User: How does a binder grip a site made mostly of loops, where small side chains and exposed backbone offer little to bury? The target is 2-iminobutanoate/2-iminopropanoate deaminase from Pseudomonadota, and the binder is an 84-residue helical minibinder.

Target: MTSATAPRLPGRTVLKSHSLPAPRFRYSPIVRGAGCIYVSGLVGLDPATGALADGAAAQTRQVLDNFLALCREHGWRLDQLLQARVYCSPAASTADVNAAWNDAFAHVEPPARTFVTAHALPLDAAVEIEFVLIDA

Starting binder: GETNDELYDQVNELREQLVEMMEEGASDESKEKFRRDARRLLRKLRRRRRDLEENGGEESEIELVDYMIDLVRKQRKHARQEFD

In silico complex, binder last:
């Protein structure tokens, strides 16, 4: 019999976050497993008000600030970040997204990055970013 | 005293009150509840900060409390701008 304290596969753990709004759909915000930490896609919501920031540059900065808040909450270091996948709406200025990204990583070695245009993003966001970290 | 995690839950509860007022409209009762809850939470956060300083709390714990104070201050400012 499997233990009542291990309802999932061994080595797979769902983590909580109090820095971001609760998920509005059925998904896990953070999953730890196989030596990595997987953070579901973040959009540029103001952590205080829940409102979406205005414009692609501000939304990108907000996504990155929200990610940093998660890191503070869980004791993660930015050098654990292995990969980011950036999804932009068709109307979003890629130059604005990249400028905000470059500012955030100006003094830190950036992760591997995928950058694509999606047909649409949740909440009509201009940008959504998912993150993968090494579990150190 | 309440832990940083428990205080975070209360910051999130305030955020949810604010979102509800934005989506459904703010009544006198909901505005009064929000103001009361926010003032109480700020007092708890300031007390938590003092306790951590006096008892040798980790720098990261103090930084998290300061972040929560900043969030609640922003929530109060937003509510005044939108509903007062």
């Amino acid at each position: 019999m499997t233990s009542a304290t291990a309802p999932r596969l061994p080595g797979r753990t769902v983590l909580k976050s109090h820095s971001l709004p609760a998920p509005r759909f059925r998904y896990s915000p953070i999953v730890r497993g196989a030596g990595c930490i997987y953070v579901s896609g973040l959009v540029g919501l103001d952590p205080a008000t829940g409102a979406l920031a205005d414009g692609a540059a501000a939304q990108t900065r907000q996504v990155l600030d929200n990610f940093l808040a998660l890191c503070r909450e869980h004791g993660w270091r930015l050098d654990q970040l292995l990969q980011a996948r950036v999804y932009c709406s068709p109307a979003a200025s890629t130059a604005d997204v990249n400028a905000a990204w470059n500012d955030a990583f100006a003094h830190v070695e950036p992760p591997a990055r995928t950058f694509v245009t999606a047909h649409a993003l949740p909440l009509d966001a201009a940008v959504e970013i998912e993150f993968v970290l090494i579990d150190a | 005293g309440e832990t940083n995690d428990e205080l975070y839950d209360q910051v999130n509860e305030l955020r949810e009150q604010l979102v509800e007022m934005m989506e459904e409209g703010a009544s006198d009762e909901s505005k009064e509840k929000f103001r009361r809850d926010a003032r109480r939470l700020l007092r708890k956060l300031r007390r938590r900060r003092r306790d951590l300083e006096e008892n040798g709390g980790e720098e990261s714990e103090i930084e998290l409390v300061d972040y929560m104070i900043d969030l609640v201050r922003k929530q109060r400012k937003h509510a005044r701008q939108e509903f007062d």

Advisor: Such surfaces generally call for close packing and hydrogen bonds to the backbone. Here, binder helices 1 and 3 start against the target loops around His18 and Ala48. All the structures and binding outcomes that follow are computed, not measured.

User: Round 1 is p.Ser60Leu in binder helix 3, where serine makes no lasting target contact. What happens?

Advisor: Predicted affinity is essentially unchanged. Leucine only grazes target Arg72, probably burying too little to matter. The parent sequence, meaning the best design so far, changes only when a round improves on it, so serine stays.

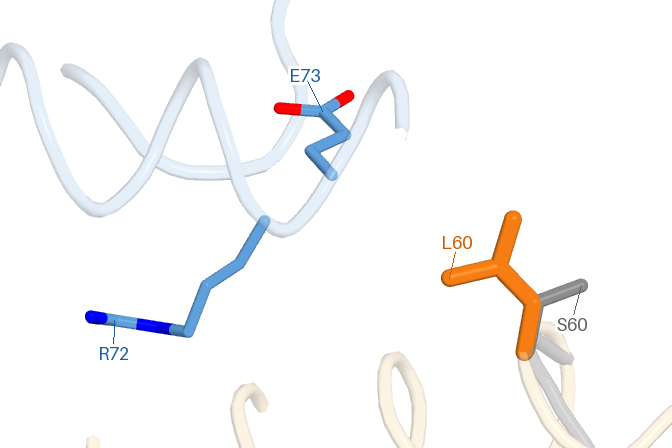
Binder p.Ser60Leu near target Arg72 and Glu73, with the old binder overlaid on the new pose, the old side chain gray, the new orange and target residues blue. These views use one predicted model apiece and draw its polar contacts as dashes; the text counts only contacts that most of the models share.

User: Round 2 is p.Glu63Asp, at a helix 3 position that does not engage the target.

Advisor: No real change in affinity is expected. Aspartate keeps the charge on a shorter side chain and is equally uninvolved.

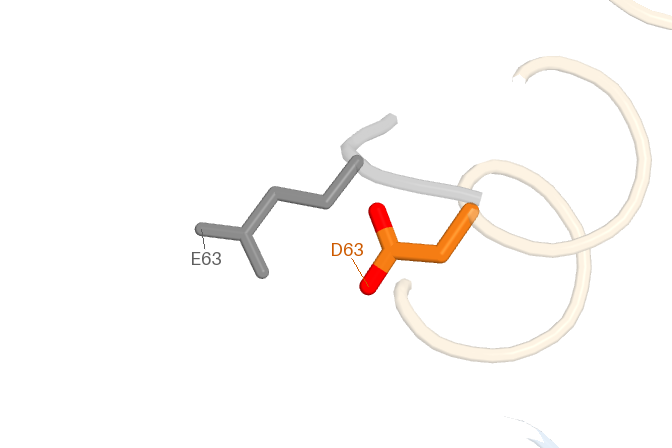
Binder p.Glu63Asp, with no target residue close enough to draw.

User: What about round 3, p.His78Phe? This helix 3 histidine rests against target Thr49.

Advisor: Predicted affinity increases greatly, and this becomes the parent sequence. Phe78 covers target Thr49 and Ala51, and binder Met22 now meets Ala51 too, although binder Arg15 loses its packing against target Ala48. A nonpolar ring probably suits the loop's methyl groups better than polar histidine does.

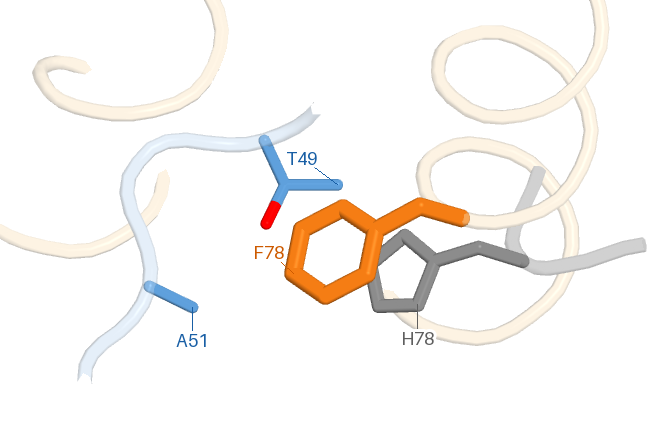
Binder p.His78Phe beside target Thr49 and Ala51.

User: Round 4 pairs p.Met22Thr with p.Lys77Arg. Met22 in helix 1 touches target Ala51, while Lys77 in helix 3 has no regular partner.

Advisor: This is expected to be a weaker binder and is dropped. Neither new residue holds a target contact. Threonine seems too short to reach Ala51, though neither replacement is tested separately.

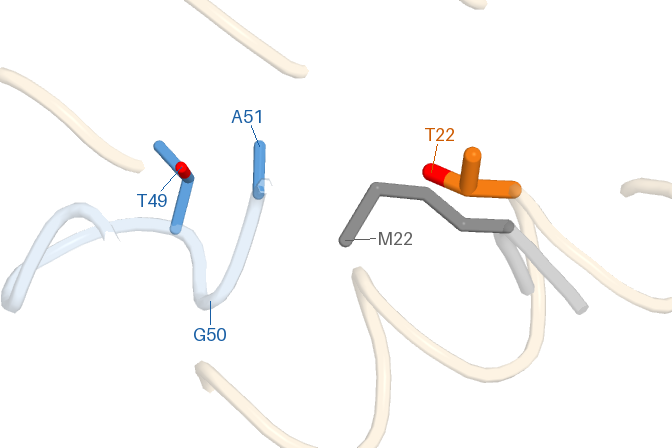
Binder p.Met22Thr near target Thr49, Gly50 and Ala51.

User: Round 5 puts p.Asn12Leu, p.Glu16Asp and p.Leu18Glu in helix 1. Asn12 skims target Pro21 and Ala22, Glu16 is unengaged, and Leu18 lies against target Thr49.

Advisor: Predicted affinity decreases sharply, and the parent sequence stands. The variant cannot be placed reliably on the target. Putting a charge where leucine covers Thr49 may be costly, but the other replacements could contribute.

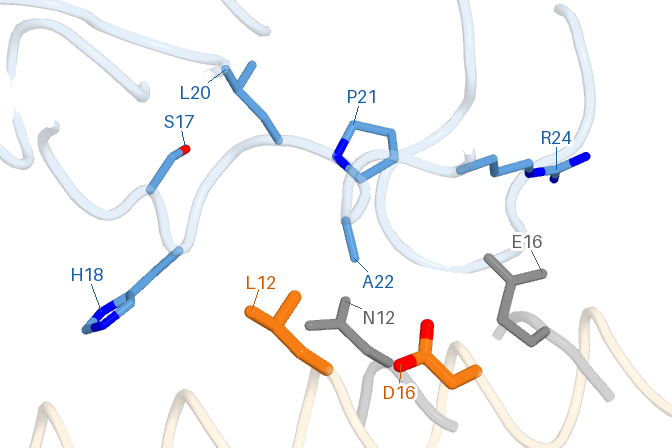
Binder p.Asn12Leu and p.Glu16Asp near target His18, Pro21, Ala22 and Arg24.

User: Round 6 is p.Leu41Thr, in helix 2 and outside the interface.

Advisor: Predicted affinity holds level, so leucine stays. Thr41 also makes no contact. Elsewhere, binder Tyr67 gains packing and a backbone hydrogen bond at target Ser19, and binder Leu71 meets target Pro47, while binder Tyr8 loses its hydrogen bond to the target His18 backbone. These shifts may offset one another.

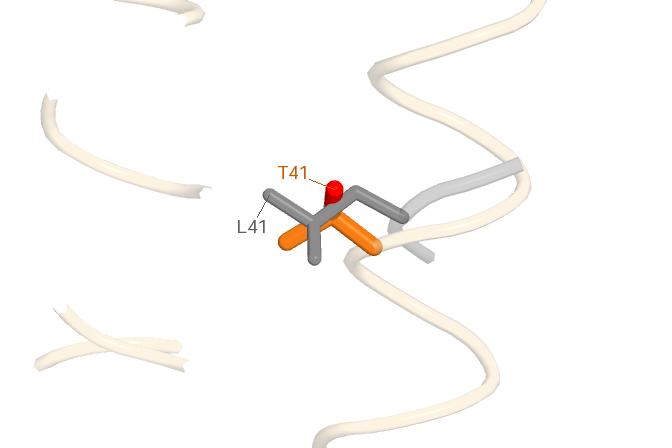
Binder p.Leu41Thr, with no target residue within drawing range.

User: And round 7, p.Gln81Glu? This helix 3 glutamine has no stable target partner.

Advisor: Expected affinity is about the same, and the replacement is set aside. The added negative charge finds no partner either.

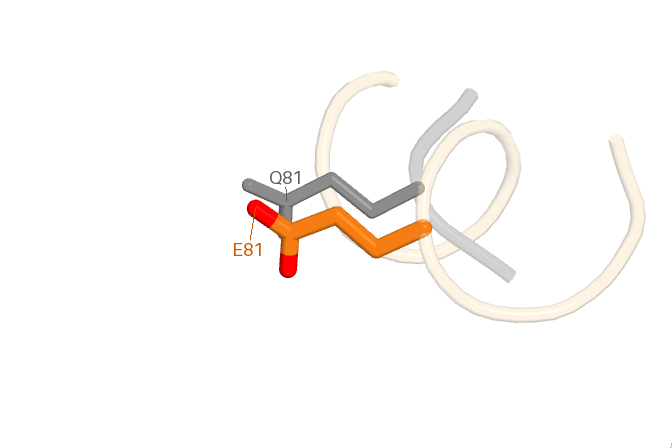
Binder p.Gln81Glu, with no target residue near enough to show.

User: Round 8 combines p.Asp5Tyr, p.Val19Asp and p.Met22Val in helix 1. Asp5 hydrogen-bonds to target His18, while Val19 and Met22 sit against target Gly50 and Ala51, respectively.

Advisor: The set is expected to reduce affinity and is not kept. The binder shifts, with Tyr5 lying against target His18 and Glu73 and making a backbone hydrogen bond with His18. Binder Asp9 and Asn12 also gain hydrogen bonds to His18. However, Asp19 only brushes target Thr49 and Gly50, Val22 misses Ala51, and other losses include binder Glu23's salt bridge to target Arg24. Lost nonpolar packing may outweigh the gains.

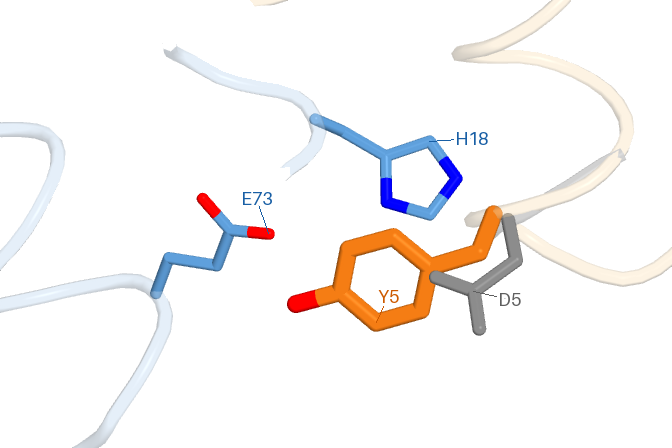
Binder p.Asp5Tyr near target His18 and Glu73, with the old binder overlaid on the new pose.

User: Round 9 is p.Gln10Met, at a helix 1 position free of lasting target contact.

Advisor: Predicted affinity hardly moves, so glutamine remains. Methionine adds nonpolar surface but buries none against the target.

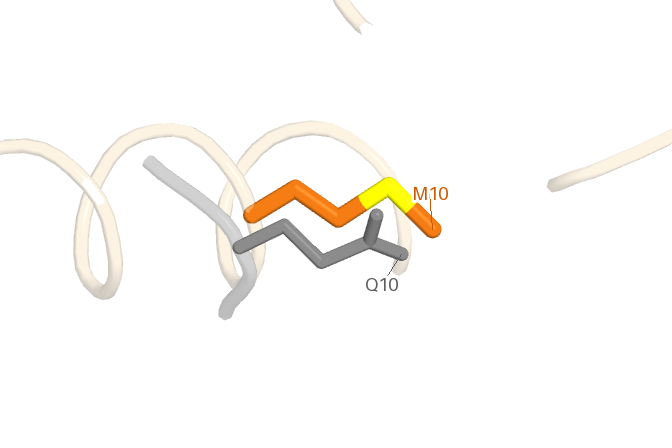
Binder p.Gln10Met, with no target residue close enough to appear.

User: Round 10 is p.Phe78Ile, replacing the ring that covers target Thr49 and Ala51. How does it fare?

Advisor: It is expected to be a far weaker binder, and Phe78 stays. No dependable binding arrangement emerges. Hydrophobicity alone appears insufficient, perhaps because branched isoleucine lacks the ring's reach and flat face.

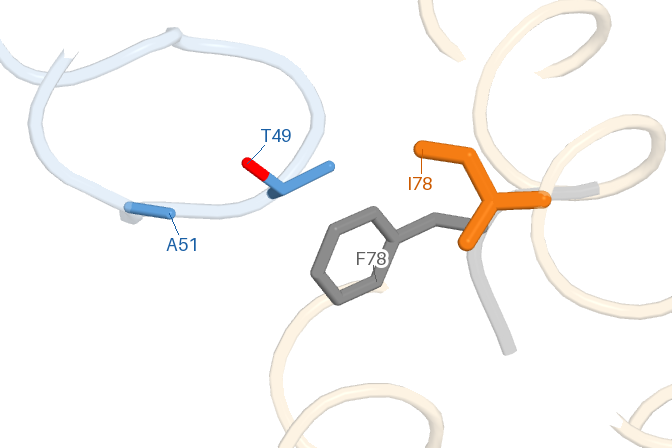
Binder p.Phe78Ile beside target Thr49 and Ala51.

User: Round 11 is p.Asn12Asp, where asparagine lightly touches target Pro21 and Ala22.

Advisor: Predicted affinity is similar, leaving the parent sequence as it is. Aspartate just grazes Ala22, so this marginal contact seems to tolerate a charged residue of similar shape.

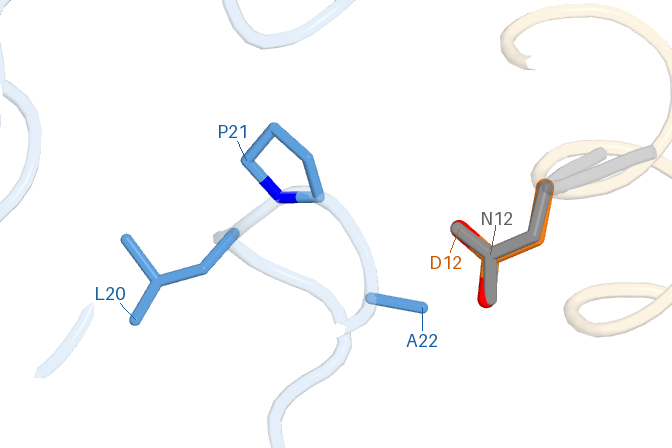
Binder p.Asn12Asp near target Leu20, Pro21 and Ala22.

User: Round 12 is p.Tyr67Leu in helix 3. In the parent sequence, this tyrosine skims target His18, Ser19 and Pro47.

Advisor: The replacement is expected to leave affinity about level and is not adopted. Leucine lacks even those light contacts, suggesting they contribute little in this parent sequence.

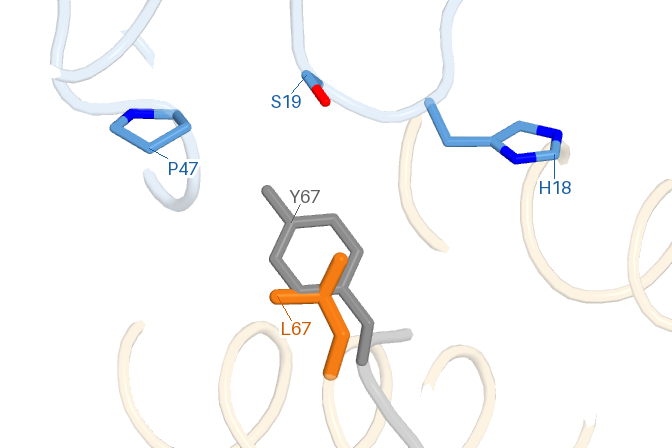
Binder p.Tyr67Leu near target His18, Ser19 and Pro47.

User: Round 13 is p.Phe78Asn, again at the residue over target Thr49 and Ala51.

Advisor: Predicted affinity decreases steeply, so phenylalanine is retained. The binder's placement becomes uncertain. Small, polar asparagine probably cannot cover this patch, and together with histidine and isoleucine it suggests a preference for a broad, nonpolar ring.

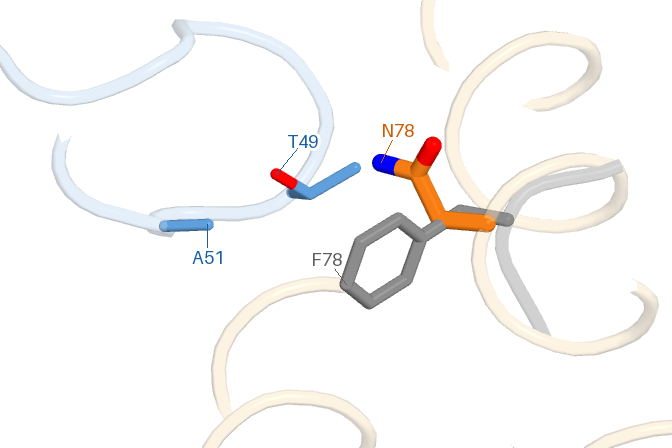
Binder p.Phe78Asn near target Thr49 and Ala51, with the variant overlaid on the earlier design's pose.

User: Round 14 joins p.Leu41Thr, p.Ser60Leu and p.Lys74Arg. Of the old residues, only Lys74 in helix 3 contacts the target, at Ala48.

Advisor: The combination is expected to enhance affinity, and all three enter the parent sequence. Arg74 still lies against Ala48, Thr41 stays clear, and Leu60 grazes target Arg72. The contact shifts of round 6 recur, including binder Tyr67's hydrogen bond to target Ser19. Because the other two replacements are neutral alone, arginine's broad charged group is a plausible contributor, though a joint effect remains possible.

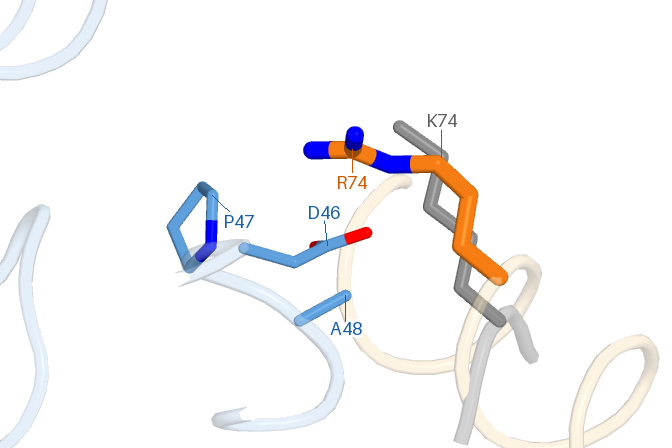
Binder p.Lys74Arg beside target Asp46, Pro47 and Ala48.

User: Round 15 brings p.Tyr8Leu, p.Arg15Ala and p.Leu60Asp. In helix 1, Tyr8 contacts target Ser17 and His18 and hydrogen-bonds to the target backbone at Leu20 and Ala22. Arg15 lies along target Pro21, Thr49 and Gly50 and bonds to the backbone of target Pro47. Leu60 brushes target Arg72.

Advisor: A large decrease in affinity is predicted, and the set is discarded. No trustworthy pose remains to inspect. Leucine and alanine side chains cannot form the hydrogen bonds of Tyr8 and Arg15, a likely cause, although individual effects cannot be separated.

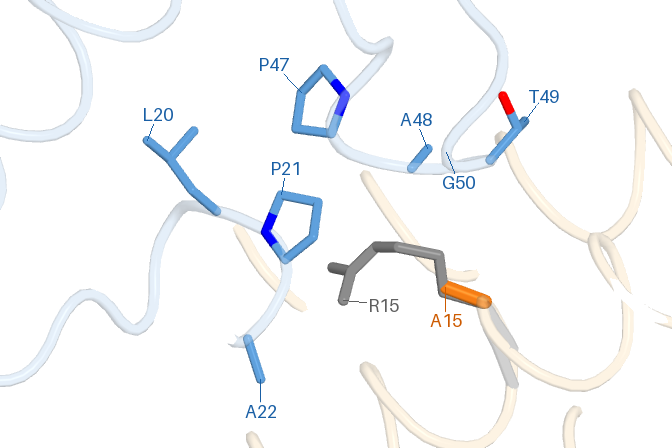
Binder p.Arg15Ala near target Pro21, Pro47, Thr49 and Gly50, with the variant overlaid on the earlier design's pose.

User: Round 16 has p.Asn12Phe, p.Arg15Val and p.Phe78Tyr. Asn12 now hydrogen-bonds to the target Ala22 backbone, Arg15 spans both loops, and Phe78 rests on target Thr49.

Advisor: This is expected to be a much weaker binder and is not carried forward. Phe12 covers target Leu20, Pro21 and Ala22, and Tyr78 keeps Thr49, but Val15 only skims the target from Pro47 to Gly50. The backbone hydrogen bonds from binder positions 12 and 15 vanish, and the new packing apparently cannot compensate. Tyrosine's own effect is unresolved.

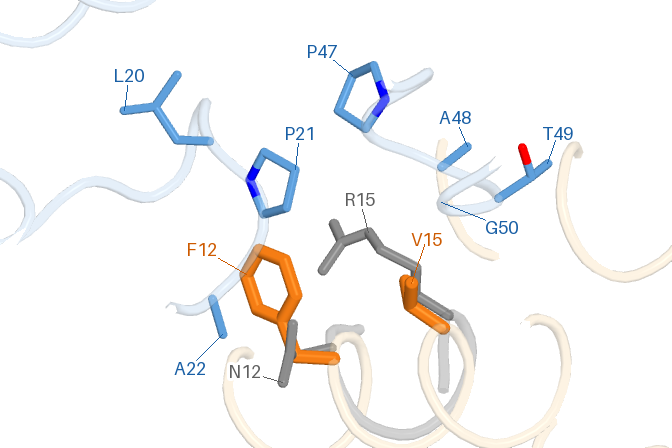
Binder p.Arg15Val and p.Asn12Phe near target Leu20 to Ala22 and Pro47 to Gly50.

User: Round 17 couples p.Gln17Arg in helix 1 with p.Gln81Glu in helix 3. Neither glutamine engages the target.

Advisor: Predicted affinity increases, and both join the parent sequence. Neither new residue engages the target, so contacts do not explain the gain. Glu81 alone is neutral in round 7, which hints at Arg17 or the combination.

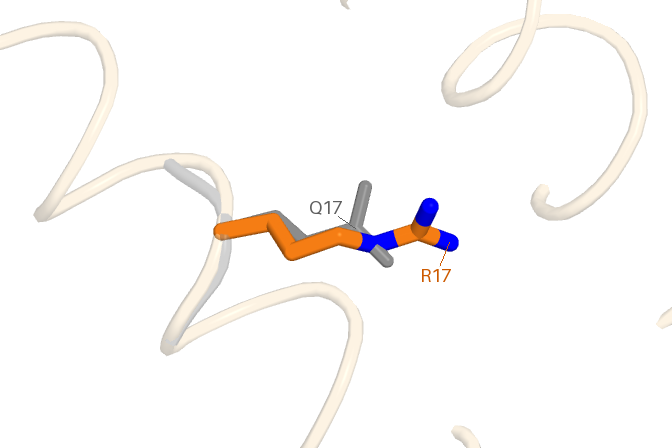
Binder p.Gln17Arg, with no target residue near enough to draw.

User: Round 18 is p.Met21Phe. This helix 1 methionine has no persistent target contact.

Advisor: The variant is expected to be a stronger binder and becomes the parent sequence. Phe21 stays off the target, while binder Asn12 gains packing against target Ala22. The ring might adjust how the helices sit together, but that is conjecture.

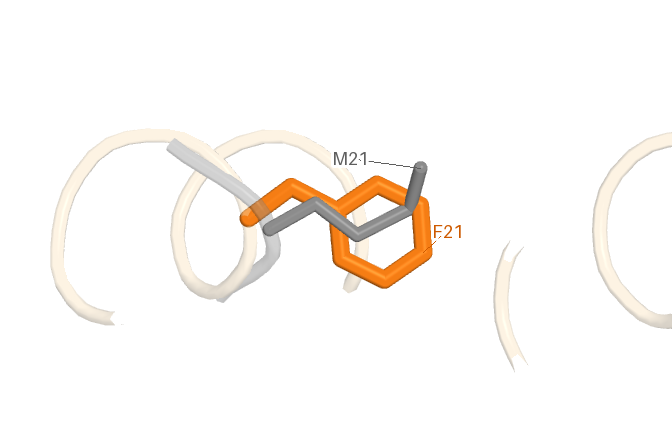
Binder p.Met21Phe, with no target residue in drawing range.

User: Round 19 combines p.Leu18Met in helix 1 with p.Met68Glu and p.Leu71Ile in helix 3. Leu18 meets target Thr49, Met68 grazes target His18, and Leu71 covers target Pro47 and Ala48.

Advisor: These are expected to reduce affinity greatly, and none is kept. Met18 and Ile71 retain the same partners, and Glu68 brushes target His18 and Ser19. Binder Asp5 loses its packing and salt bridge with target Lys16, and binder Tyr8 its bond to the target Leu20 backbone. Those losses may outweigh new contacts from binder Arg15 and Glu23 to target Leu20 and Arg24, respectively, but no single replacement can be blamed.

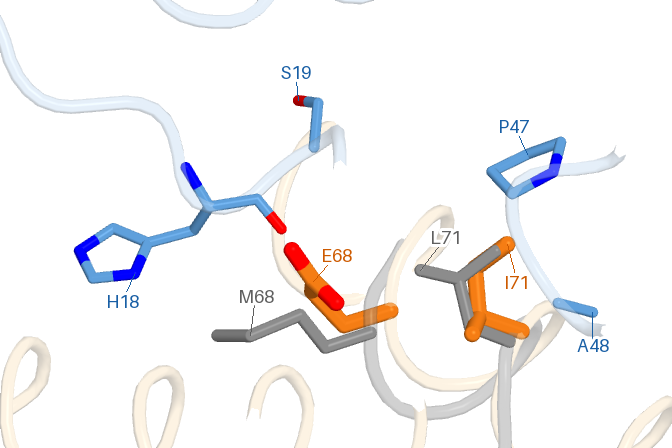
Binder p.Leu71Ile and p.Met68Glu near target His18, Ser19, Pro47 and Ala48.

User: Which design comes out best overall?

Advisor: The round 18 design, whose interface is confidently modelled and whose predicted affinity is far above the starting binder's. It carries p.Gln17Arg, p.Met21Phe, p.Leu41Thr, p.Ser60Leu, p.Lys74Arg, p.His78Phe and p.Gln81Glu.

Final binder: GETNDELYDQVNELRERLVEFMEEGASDESKEKFRRDARRTLRKLRRRRRDLEENGGEELEIELVDYMIDLVRRQRKFAREEFD

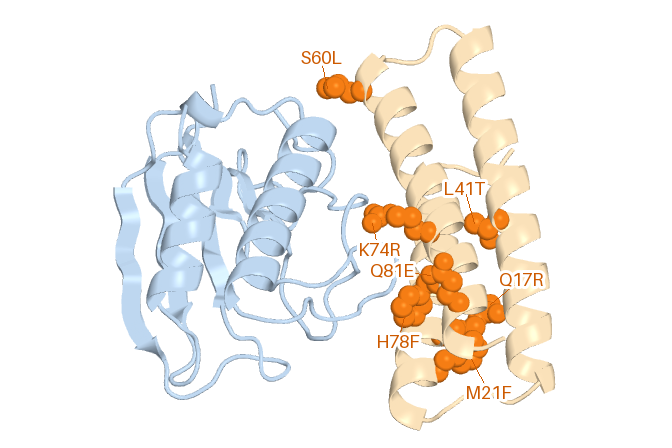
The final complex, with the target pale blue, the binder pale orange and side chains that differ from the start as orange spheres.

User: So what does this target want from a binder?

Advisor: The predictions favor nonpolar cover over the target loop from Pro47 to Ala51. The clearest evidence is for phenylalanine at binder position 78, with binder Leu18, Val19, Met22 and Leu71 also covering that loop.

They also favor side chains that hydrogen-bond to exposed backbone. Binder Tyr8, Asn12 and Tyr67 serve the target stretch from Ser19 to Ala22, while binder Arg15 and Gln75 reach target Pro47 and Ala48. In the final model, binder Asp5 and Arg74 add salt bridges to target Lys16 and Asp46, respectively. Support for these roles comes mostly from modelled contacts and combined replacements, and single changes at binder positions 12 and 67 are neutral in an earlier parent sequence.

Positions outside the interface can help, as binder Phe21 does, but usually change little. The predictions argue against losing the ring at binder position 78 and, less certainly, against shortening binder Tyr8, Arg15 or Met22 or placing acidic side chains at nonpolar binder positions 18, 19 and 68.